Researcher: Which surface does this minibinder cover on its target, an AAA ATPase from Pontibacillus?

The target sequence, possibly one domain of the protein: MKRVMVVGCPGAGKSTFSKHLGSVLNEEVYHLDQLFWLPGWVMREREEFISMQQEVMNQESWVIDGNFGATLPVRLEKADTVIWLDPPREVCLYRILKRYALNRNRTRPDMGEGCEEKLDWEFMKYVWNFNRDKRPKLKERLHKASLHKTVHIIKTTKDAERFLENVKIIKQGSTP

The starting binder: MKGLSPELREALREAERLYEKSLRTGSPEDREAVKRAAQRIARRFGFPPPSLADLIFDFLWGQ

Predicted starting complex, target first:
Amino acid sequence: MKRVMVVGCPGAGKSTFSKHLGSVLNEEVYHLDQLFWLPGWVMREREEFISMQQEVMNQESWVIDGNFGATLPVRLEKADTVIWLDPPREVCLYRILKRYALNRNRTRPDMGEGCEEKLDWEFMKYVWNFNRDKRPKLKERLHKASLHKTVHIIKTTKDAERFLENVKIIKQGSTP
Amino acid sequence: MKGLSPELREALREAERLYEKSLRTGSPEDREAVKRAAQRIARRFGFPPPSLADLIFDFLWGQ
């Protein structure tokens, strides 16, 4: 696998998984949310954001983490591998609650100064309703893509760990 | 955007109007207004930066 996209629900563990995958492949990981935000909660301009994704995808190999549905079809065209982290929504919500509990009274590194960790019903509902509102279109797009490229669906932490170990074994066995 | 509260949808519509204005004017004041709108959504509705980015991007340029 050379050109990999990682997708899934908030709380599915995309960022952690992508970082581990990048380490195993010896590849830089591009997190789309980090490309979207400039310091101080400044939104990157649309055409610049799209151009940055294209520049990354022009490379021979890459790992891109994030959903970002409006540009997802373009990434699907360029990827050779899609990894869908699809745990039950209860697991996603549990991980969000656990992260909140562990980060209470701290500024999150990914939120910037002045943005304390907050737990709100609206975000929790968004995560819970992802299966109704977002997942069906994602599934349809990935089903179509699976006819022409590799799609991996990962449902559990144990399956994610097994997947990464298998990639490591294949990478170590590869002859240039 | 189905499944979002009327309050969140209205906040996203306001951010969209401010964003479109900022593109027409190019002014620093209008860019700052977009930034403040994004910050208000994050604080009021509890969206962390990764999910807020995805939400805003889909609202502005999704479909």

Modeller: It covers aromatic patches around target F36, W37, W41 and F68, and around target F123 and Y126, with charged residues nearby. Much of the contact comes from the binder's third helix. All structures and outcomes here are computed, not measured, with each change judged from a predicted interface. Each variant alters the template, meaning the best binder so far, and is compared with it.

Researcher: What does W61→Y do? In helix 3, W61 rests against target F36 and R46.

Modeller: The modelled interface improves, and this variant becomes the template. Y61 keeps target R46 but leaves F36, while binder Q63 gains a hydrogen bond to target K137. The smaller ring may let the binder's tail settle differently.

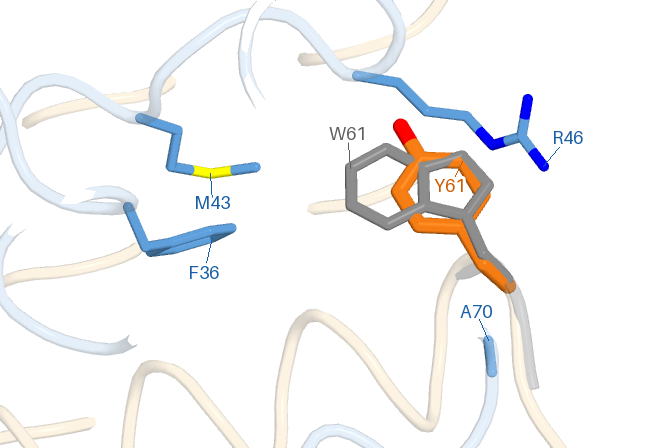
W61→Y beside target F36 and R46, with the old side chain gray, the new one orange and target residues blue. These views use one predicted model apiece and draw its polar contacts as dashes; the text follows the consensus of the predictions, so the two can differ.

Researcher: And D54→Y, in the same helix? D54 touches target F68 and hydrogen-bonds to its backbone.

Modeller: The modelled interface deteriorates sharply, leaving no reliable pose. A bulky ring probably fits poorly where a small carboxylate meets the target backbone.

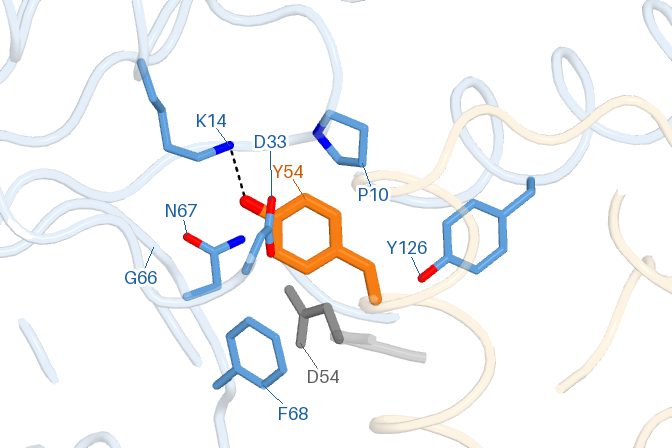
D54→Y among target P10, N67, F68 and Y126.

Researcher: What about D54→E at that same backbone contact?

Modeller: It makes little difference, so D54 stays. E54 lies against target N67 and F68 and hydrogen-bonds to N67 instead. The longer acid apparently finds an equivalent polar partner.

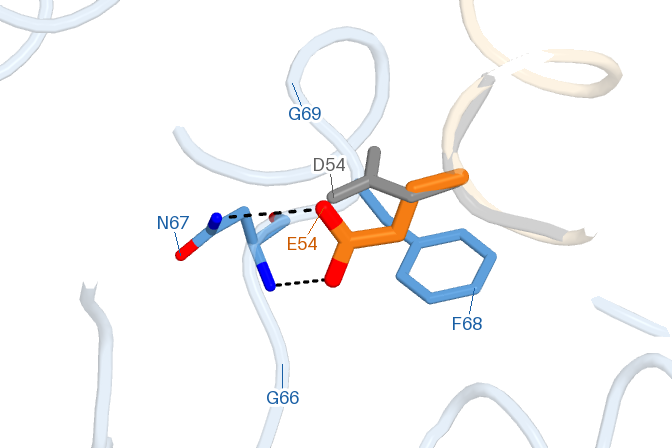
D54→E beside target N67, F68 and G69.

Researcher: Q63→E alters the tail residue that hydrogen-bonds to target K137. What follows?

Modeller: The modelled interface holds steady, and the template keeps Q63. E63 touches target G69 and A70 and forms salt bridges with K137 and R141. The cost of taking charges out of water may offset those pairings.

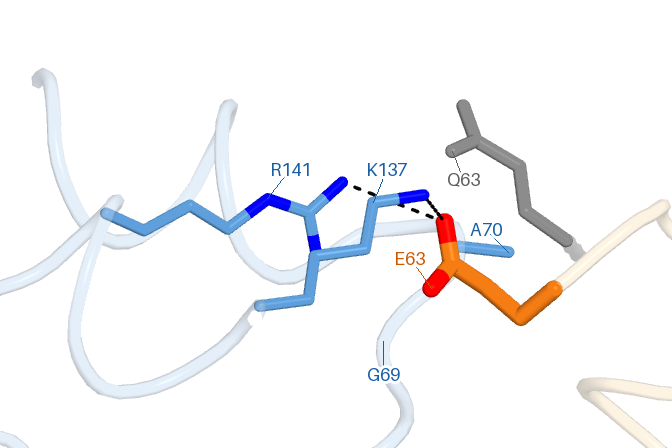
Q63→E with target G69, A70, K137 and R141.

Researcher: Suppose Y19→E, P48→L and S51→W come together. Y19 in helix 1 touches target M43, while loop residue P48 and helix 3 residue S51 touch target F123.

Modeller: A large deterioration follows, with no dependable placement of the binder. Tryptophan could crowd the interface, or losing proline could loosen the loop, but this variant cannot separate the causes.

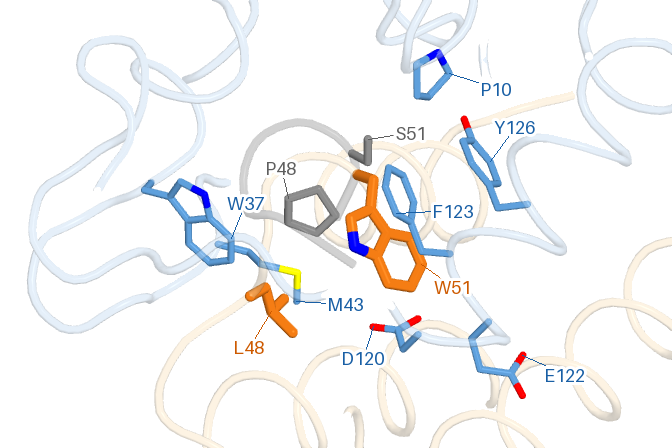
S51→W and P48→L near target P10, F123 and Y126.

Researcher: How does F45→I fare? F45, in helix 2, leans on target E122 and shares a backbone hydrogen bond with target F123.

Modeller: The modelled interface deteriorates severely, and the pose becomes uncertain. Isoleucine has the same backbone groups, so the phenylalanine's shape may be what holds them in position.

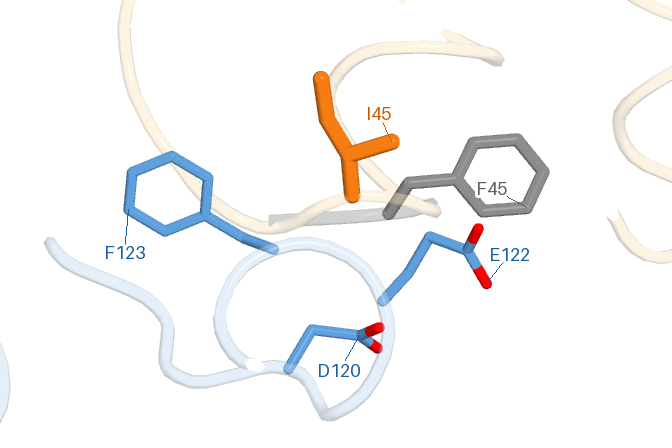
F45→I laid onto the template's pose, near target D120, E122 and F123.

Researcher: Take L4→M, Y19→I and G46→N. L4, in the opening loop, touches target Y126, Y19 touches target M43, and loop residue G46 grazes target K118, D120 and F123.

Modeller: Together they make the modelled interface deteriorate greatly, with no trustworthy contacts to read. Glycine may permit a tight turn after helix 2, though either other change could be responsible.

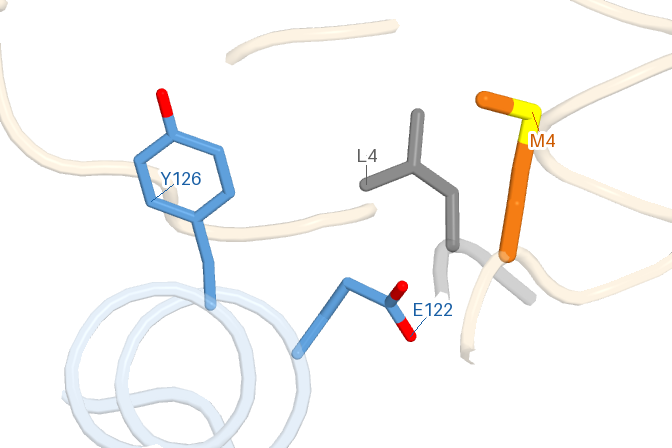
L4→M laid onto the template's pose, beside target E122 and Y126.

Researcher: What of Q39→R, S51→D and D54→S? Q39 in helix 2 meets target W41, and the other two meet target F123 and F68, respectively.

Modeller: The modelled interface deteriorates. All three keep their partners, with S54 preserving the backbone hydrogen bond and D51 adding target P10. Elsewhere, binder D58 gains loop contacts but loses its salt bridge to target K134, I56 leaves target F36, and Q63 leaves target K137. Helix 3 may shift, though no single change can be blamed.

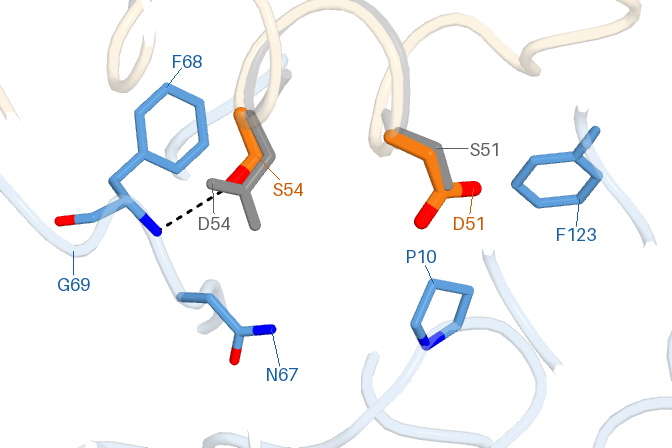
D54→S and S51→D with target P10, F68 and F123.

Researcher: And D54→S with K35→R and P49→A? K35 in helix 2 touches target G40 and W41. P49 starts helix 3, touching target W41 and hydrogen-bonding through its backbone to target W37.

Modeller: Here the deterioration is steep, and no credible pose emerges. Both combinations containing D54→S lose ground, which casts suspicion on serine without isolating it.

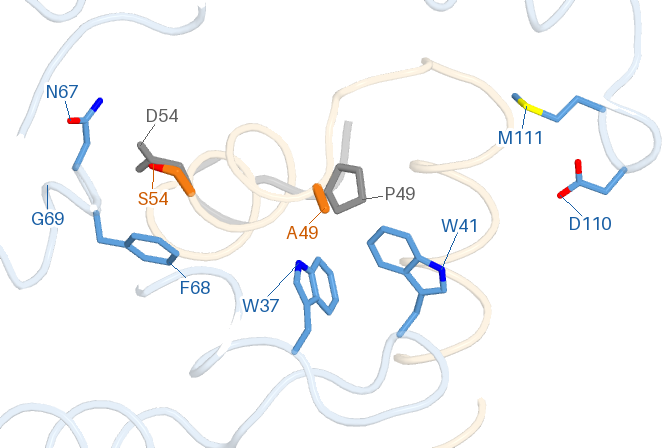
P49→A and D54→S near target W37, W41 and F68.

Researcher: Consider F45→L, F57→H and Y61→F. F45 meets target E122 and F123, and Y61 meets target R46. F57, in helix 3, nestles among target F36, F49, F68, A70 and T71.

Modeller: The modelled interface deteriorates heavily, leaving the binder's position unresolved. Histidine may be too polar for that aromatic pocket, but the variant also removes F45, already a sensitive residue.

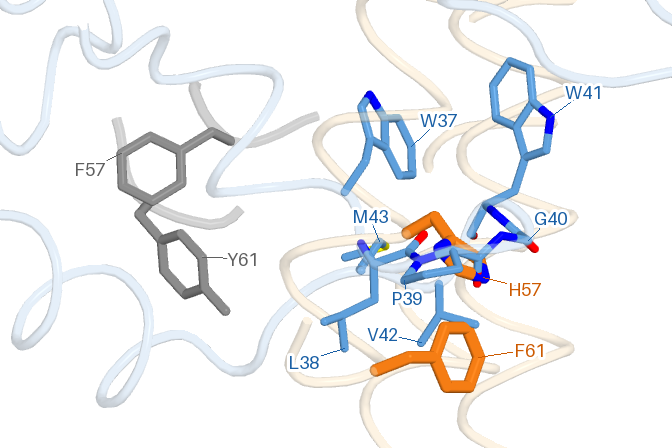
F57→H and Y61→F laid onto the template's pose, with target W37, W41 and M43 drawn.

Researcher: What happens with L4→Y, F47→D and L60→R? L4 contacts target Y126, loop residue F47 contacts target E122, F123 and Y126, and L60 in helix 3 brushes target M43.

Modeller: There is a major deterioration, with no reliable arrangement. Replacing a ring with an acid beside target E122 could sacrifice packing and add repulsion, although the other changes may contribute.

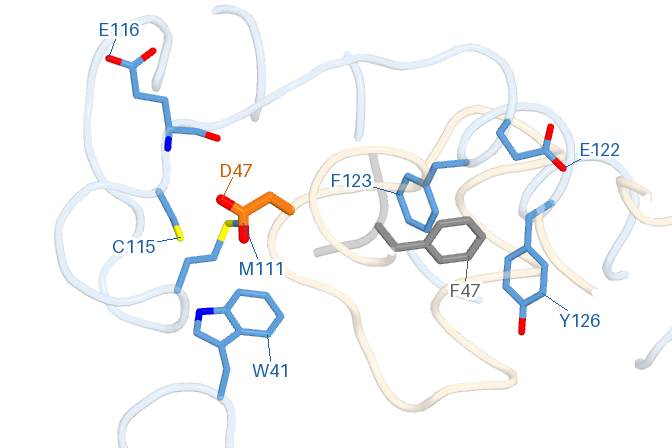
F47→D laid onto the template's pose, near target E122, F123 and Y126.

Researcher: Y19→W enlarges the ring against target M43. Does that matter?

Modeller: The modelled interface is about the same, so Y19 remains. W19 spreads across target M43, R44 and E45, while binder Q63 loses its bond to target K137. Broader contact at this edge seems to offer no net gain.

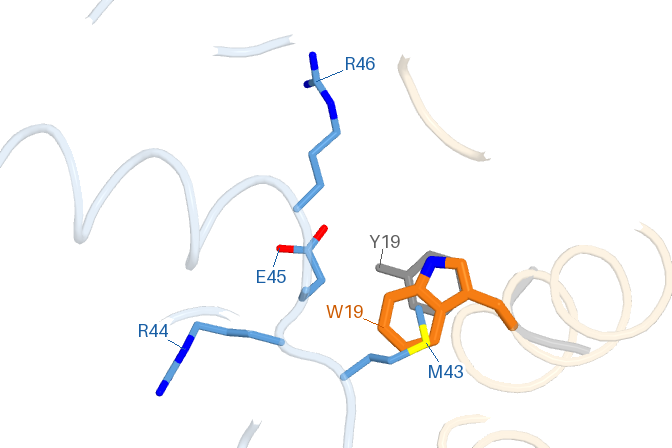
Y19→W beside target M43, R44 and E45.

Researcher: What about P49→M, where proline meets target W37 and W41?

Modeller: The result is essentially level, and the template is retained. M49 keeps the backbone bond and lies against both tryptophans. Binder K35, Q39 and A42 lose target W41 while other contacts form, suggesting that packing is merely redistributed.

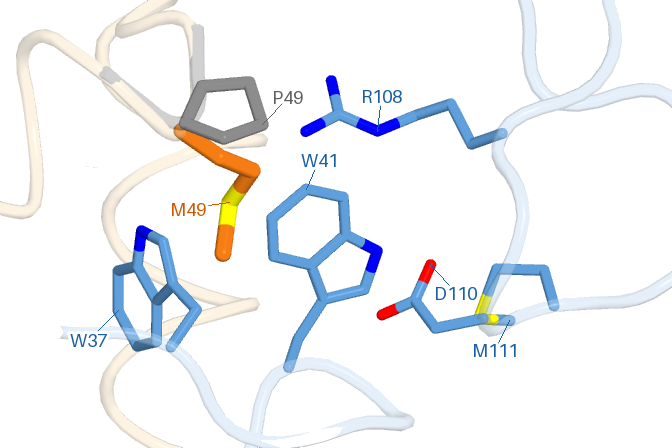
P49→M near target W37, W41 and D110.

Researcher: How about K2→L, R44→K and S51→T? K2 in the opening loop has no steady partner, R44 in helix 2 skims target D120, and S51 touches target F123.

Modeller: The modelled interface hardly changes, and none is carried forward. L2 reaches target D133, K44 still skims target D120, and T51 touches target P10, F123 and Y126. These added contacts bring no evident benefit.

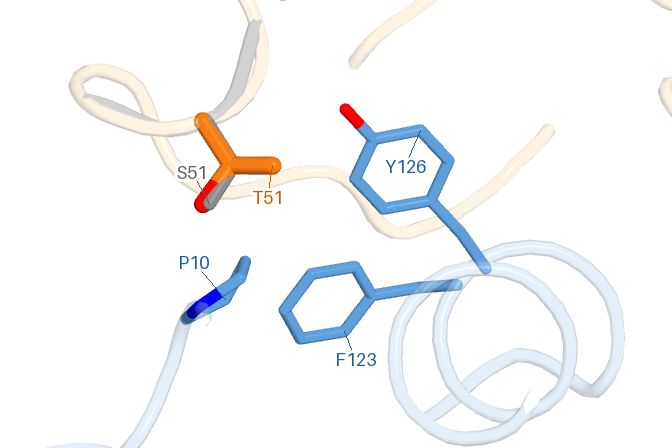
S51→T with target P10, F123 and Y126.

Researcher: And A38→Y, F45→Y and D54→L? A38 in helix 2 sits against target W37, F45 against target E122 and F123, and D54 against target F68.

Modeller: The modelled interface deteriorates markedly. Y38 meets target M43 instead, Y45 preserves the old contacts, and L54 only grazes its neighbours, losing the hydrogen bond. Binder Q63 also trades target K137 for K134. Losing the polar contact at position 54 is a plausible cause, but either tyrosine could matter.

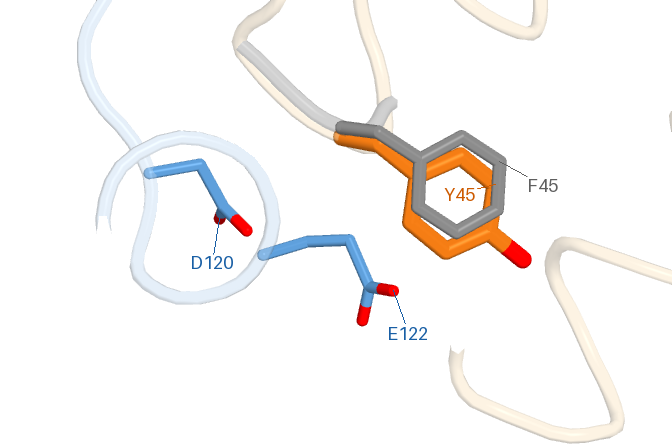
F45→Y beside target D120 and E122.

Researcher: What does F47→L do alone, where the ring contacts target E122, F123 and Y126?

Modeller: It causes a drastic deterioration, and the binder cannot be placed with confidence. Hydrophobic character alone seems insufficient, so the target's two rings probably favor a broad, flat partner.

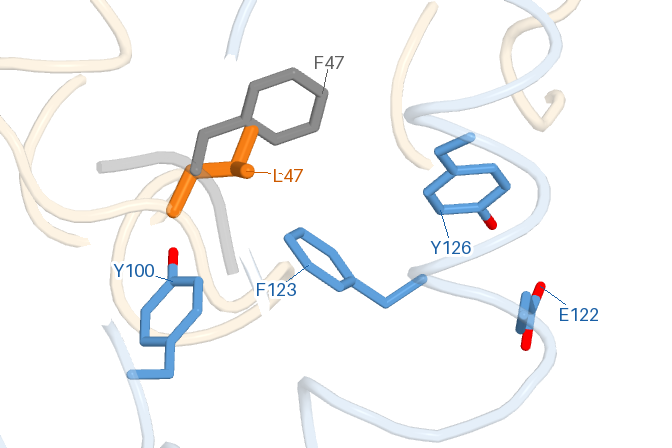
F47→L near target E122, F123 and Y126.

Researcher: F57→Y adds a hydroxyl to the ring among target F36, F49, F68, A70 and T71. What is the effect?

Modeller: The modelled interface stays much as it is, and F57 is kept. Y57 holds the same partners, although binder I56 loses target F36. The pocket appears to accommodate the hydroxyl without rewarding it.

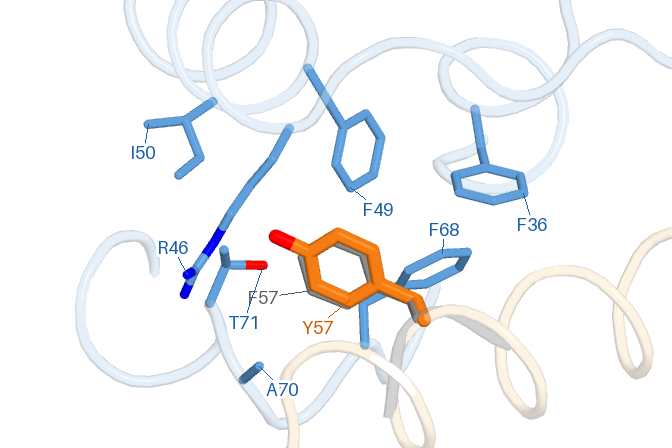
F57→Y among target F36, F49, F68, A70 and T71.

Researcher: What about Y19→E by itself, replacing the ring on target M43?

Modeller: There is no appreciable difference, so the template stands. E19 just brushes target R46, while binder V34 and A38 take up target M43, perhaps compensating. This points toward P48→L, S51→W or the combination as the trouble in the earlier variant.

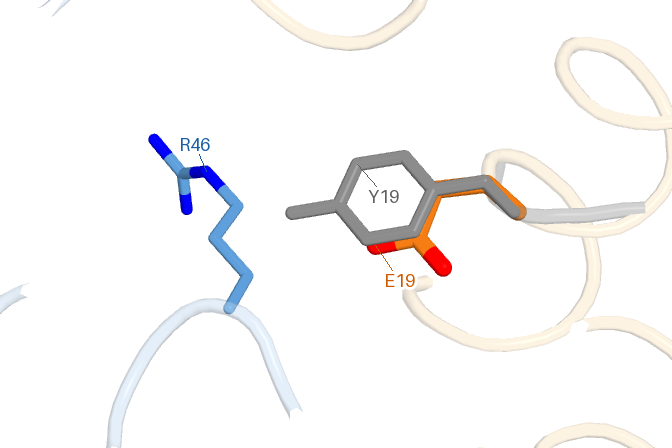
Y19→E near target R46, with the old binder laid onto the new pose.

Researcher: What comes of A15→L, P49→A and Q63→E? A15 in helix 1 has no steady contact, P49 meets target W37 and W41, and Q63 bonds to target K137.

Modeller: The modelled interface improves, and all three enter the template. L15 reaches target M43, A49 preserves proline's contacts, and E63 forms salt bridges with target K137 and R141. Binder I56 gains target W37, and D58 bonds to the backbone of target A70. Since Q63→E alone is neutral, the gain presumably needs leucine's added packing, alanine's different backbone preferences or their interplay with the new acid.

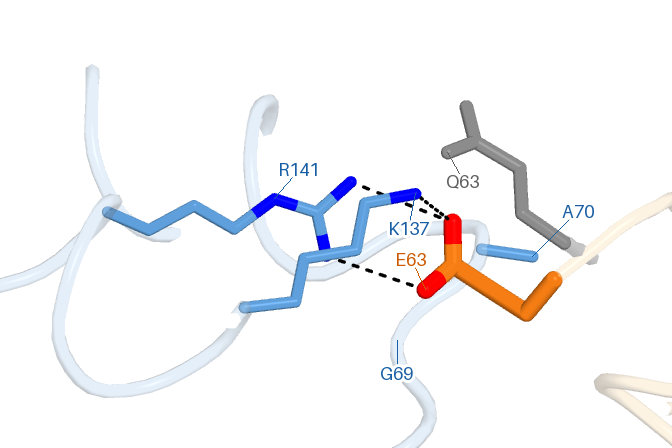
Q63→E beside target G69, A70, K137 and R141.

Researcher: Which design comes out best overall?

Modeller: The one carrying A15→L, P49→A, W61→Y and Q63→E. Its modelled interface improves greatly over the start and is confidently predicted.

Its sequence: MKGLSPELREALRELERLYEKSLRTGSPEDREAVKRAAQRIARRFGFPAPSLADLIFDFLYGE

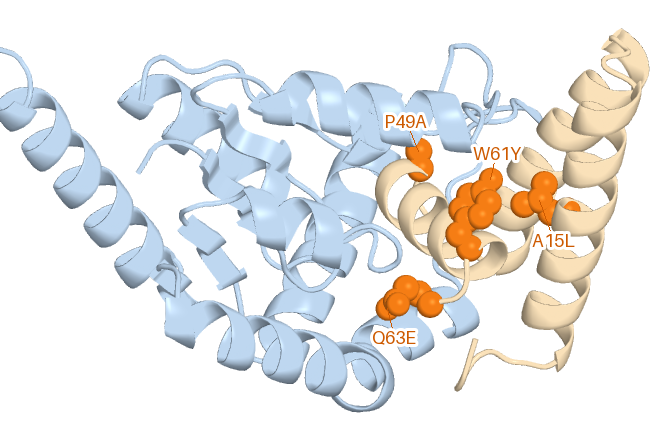
The whole final complex, with the target pale blue, the binder pale orange and side chains that differ from the start as orange spheres.

Researcher: What does this target want from a binder?

Modeller: The predictions favor phenylalanine at binder positions 45 and 47, against target E122 and F123, with F47 also covering target Y126. Along helix 3, they favor aspartate or glutamate at 54, beside target N67 and F68, phenylalanine or tyrosine in the aromatic pocket at 57, and tyrosine over tryptophan at 61. Leucine at 15, alanine at 49 and glutamate at 63 are favored as a set, the acid facing target K137 and R141. Binder positions 19 and 49 tolerate quite different side chains.

They argue against aliphatic replacements at binder positions 45 and 47 and a bulky ring at 54. Serine or leucine at 54 also looks risky, though that evidence comes only from combined changes.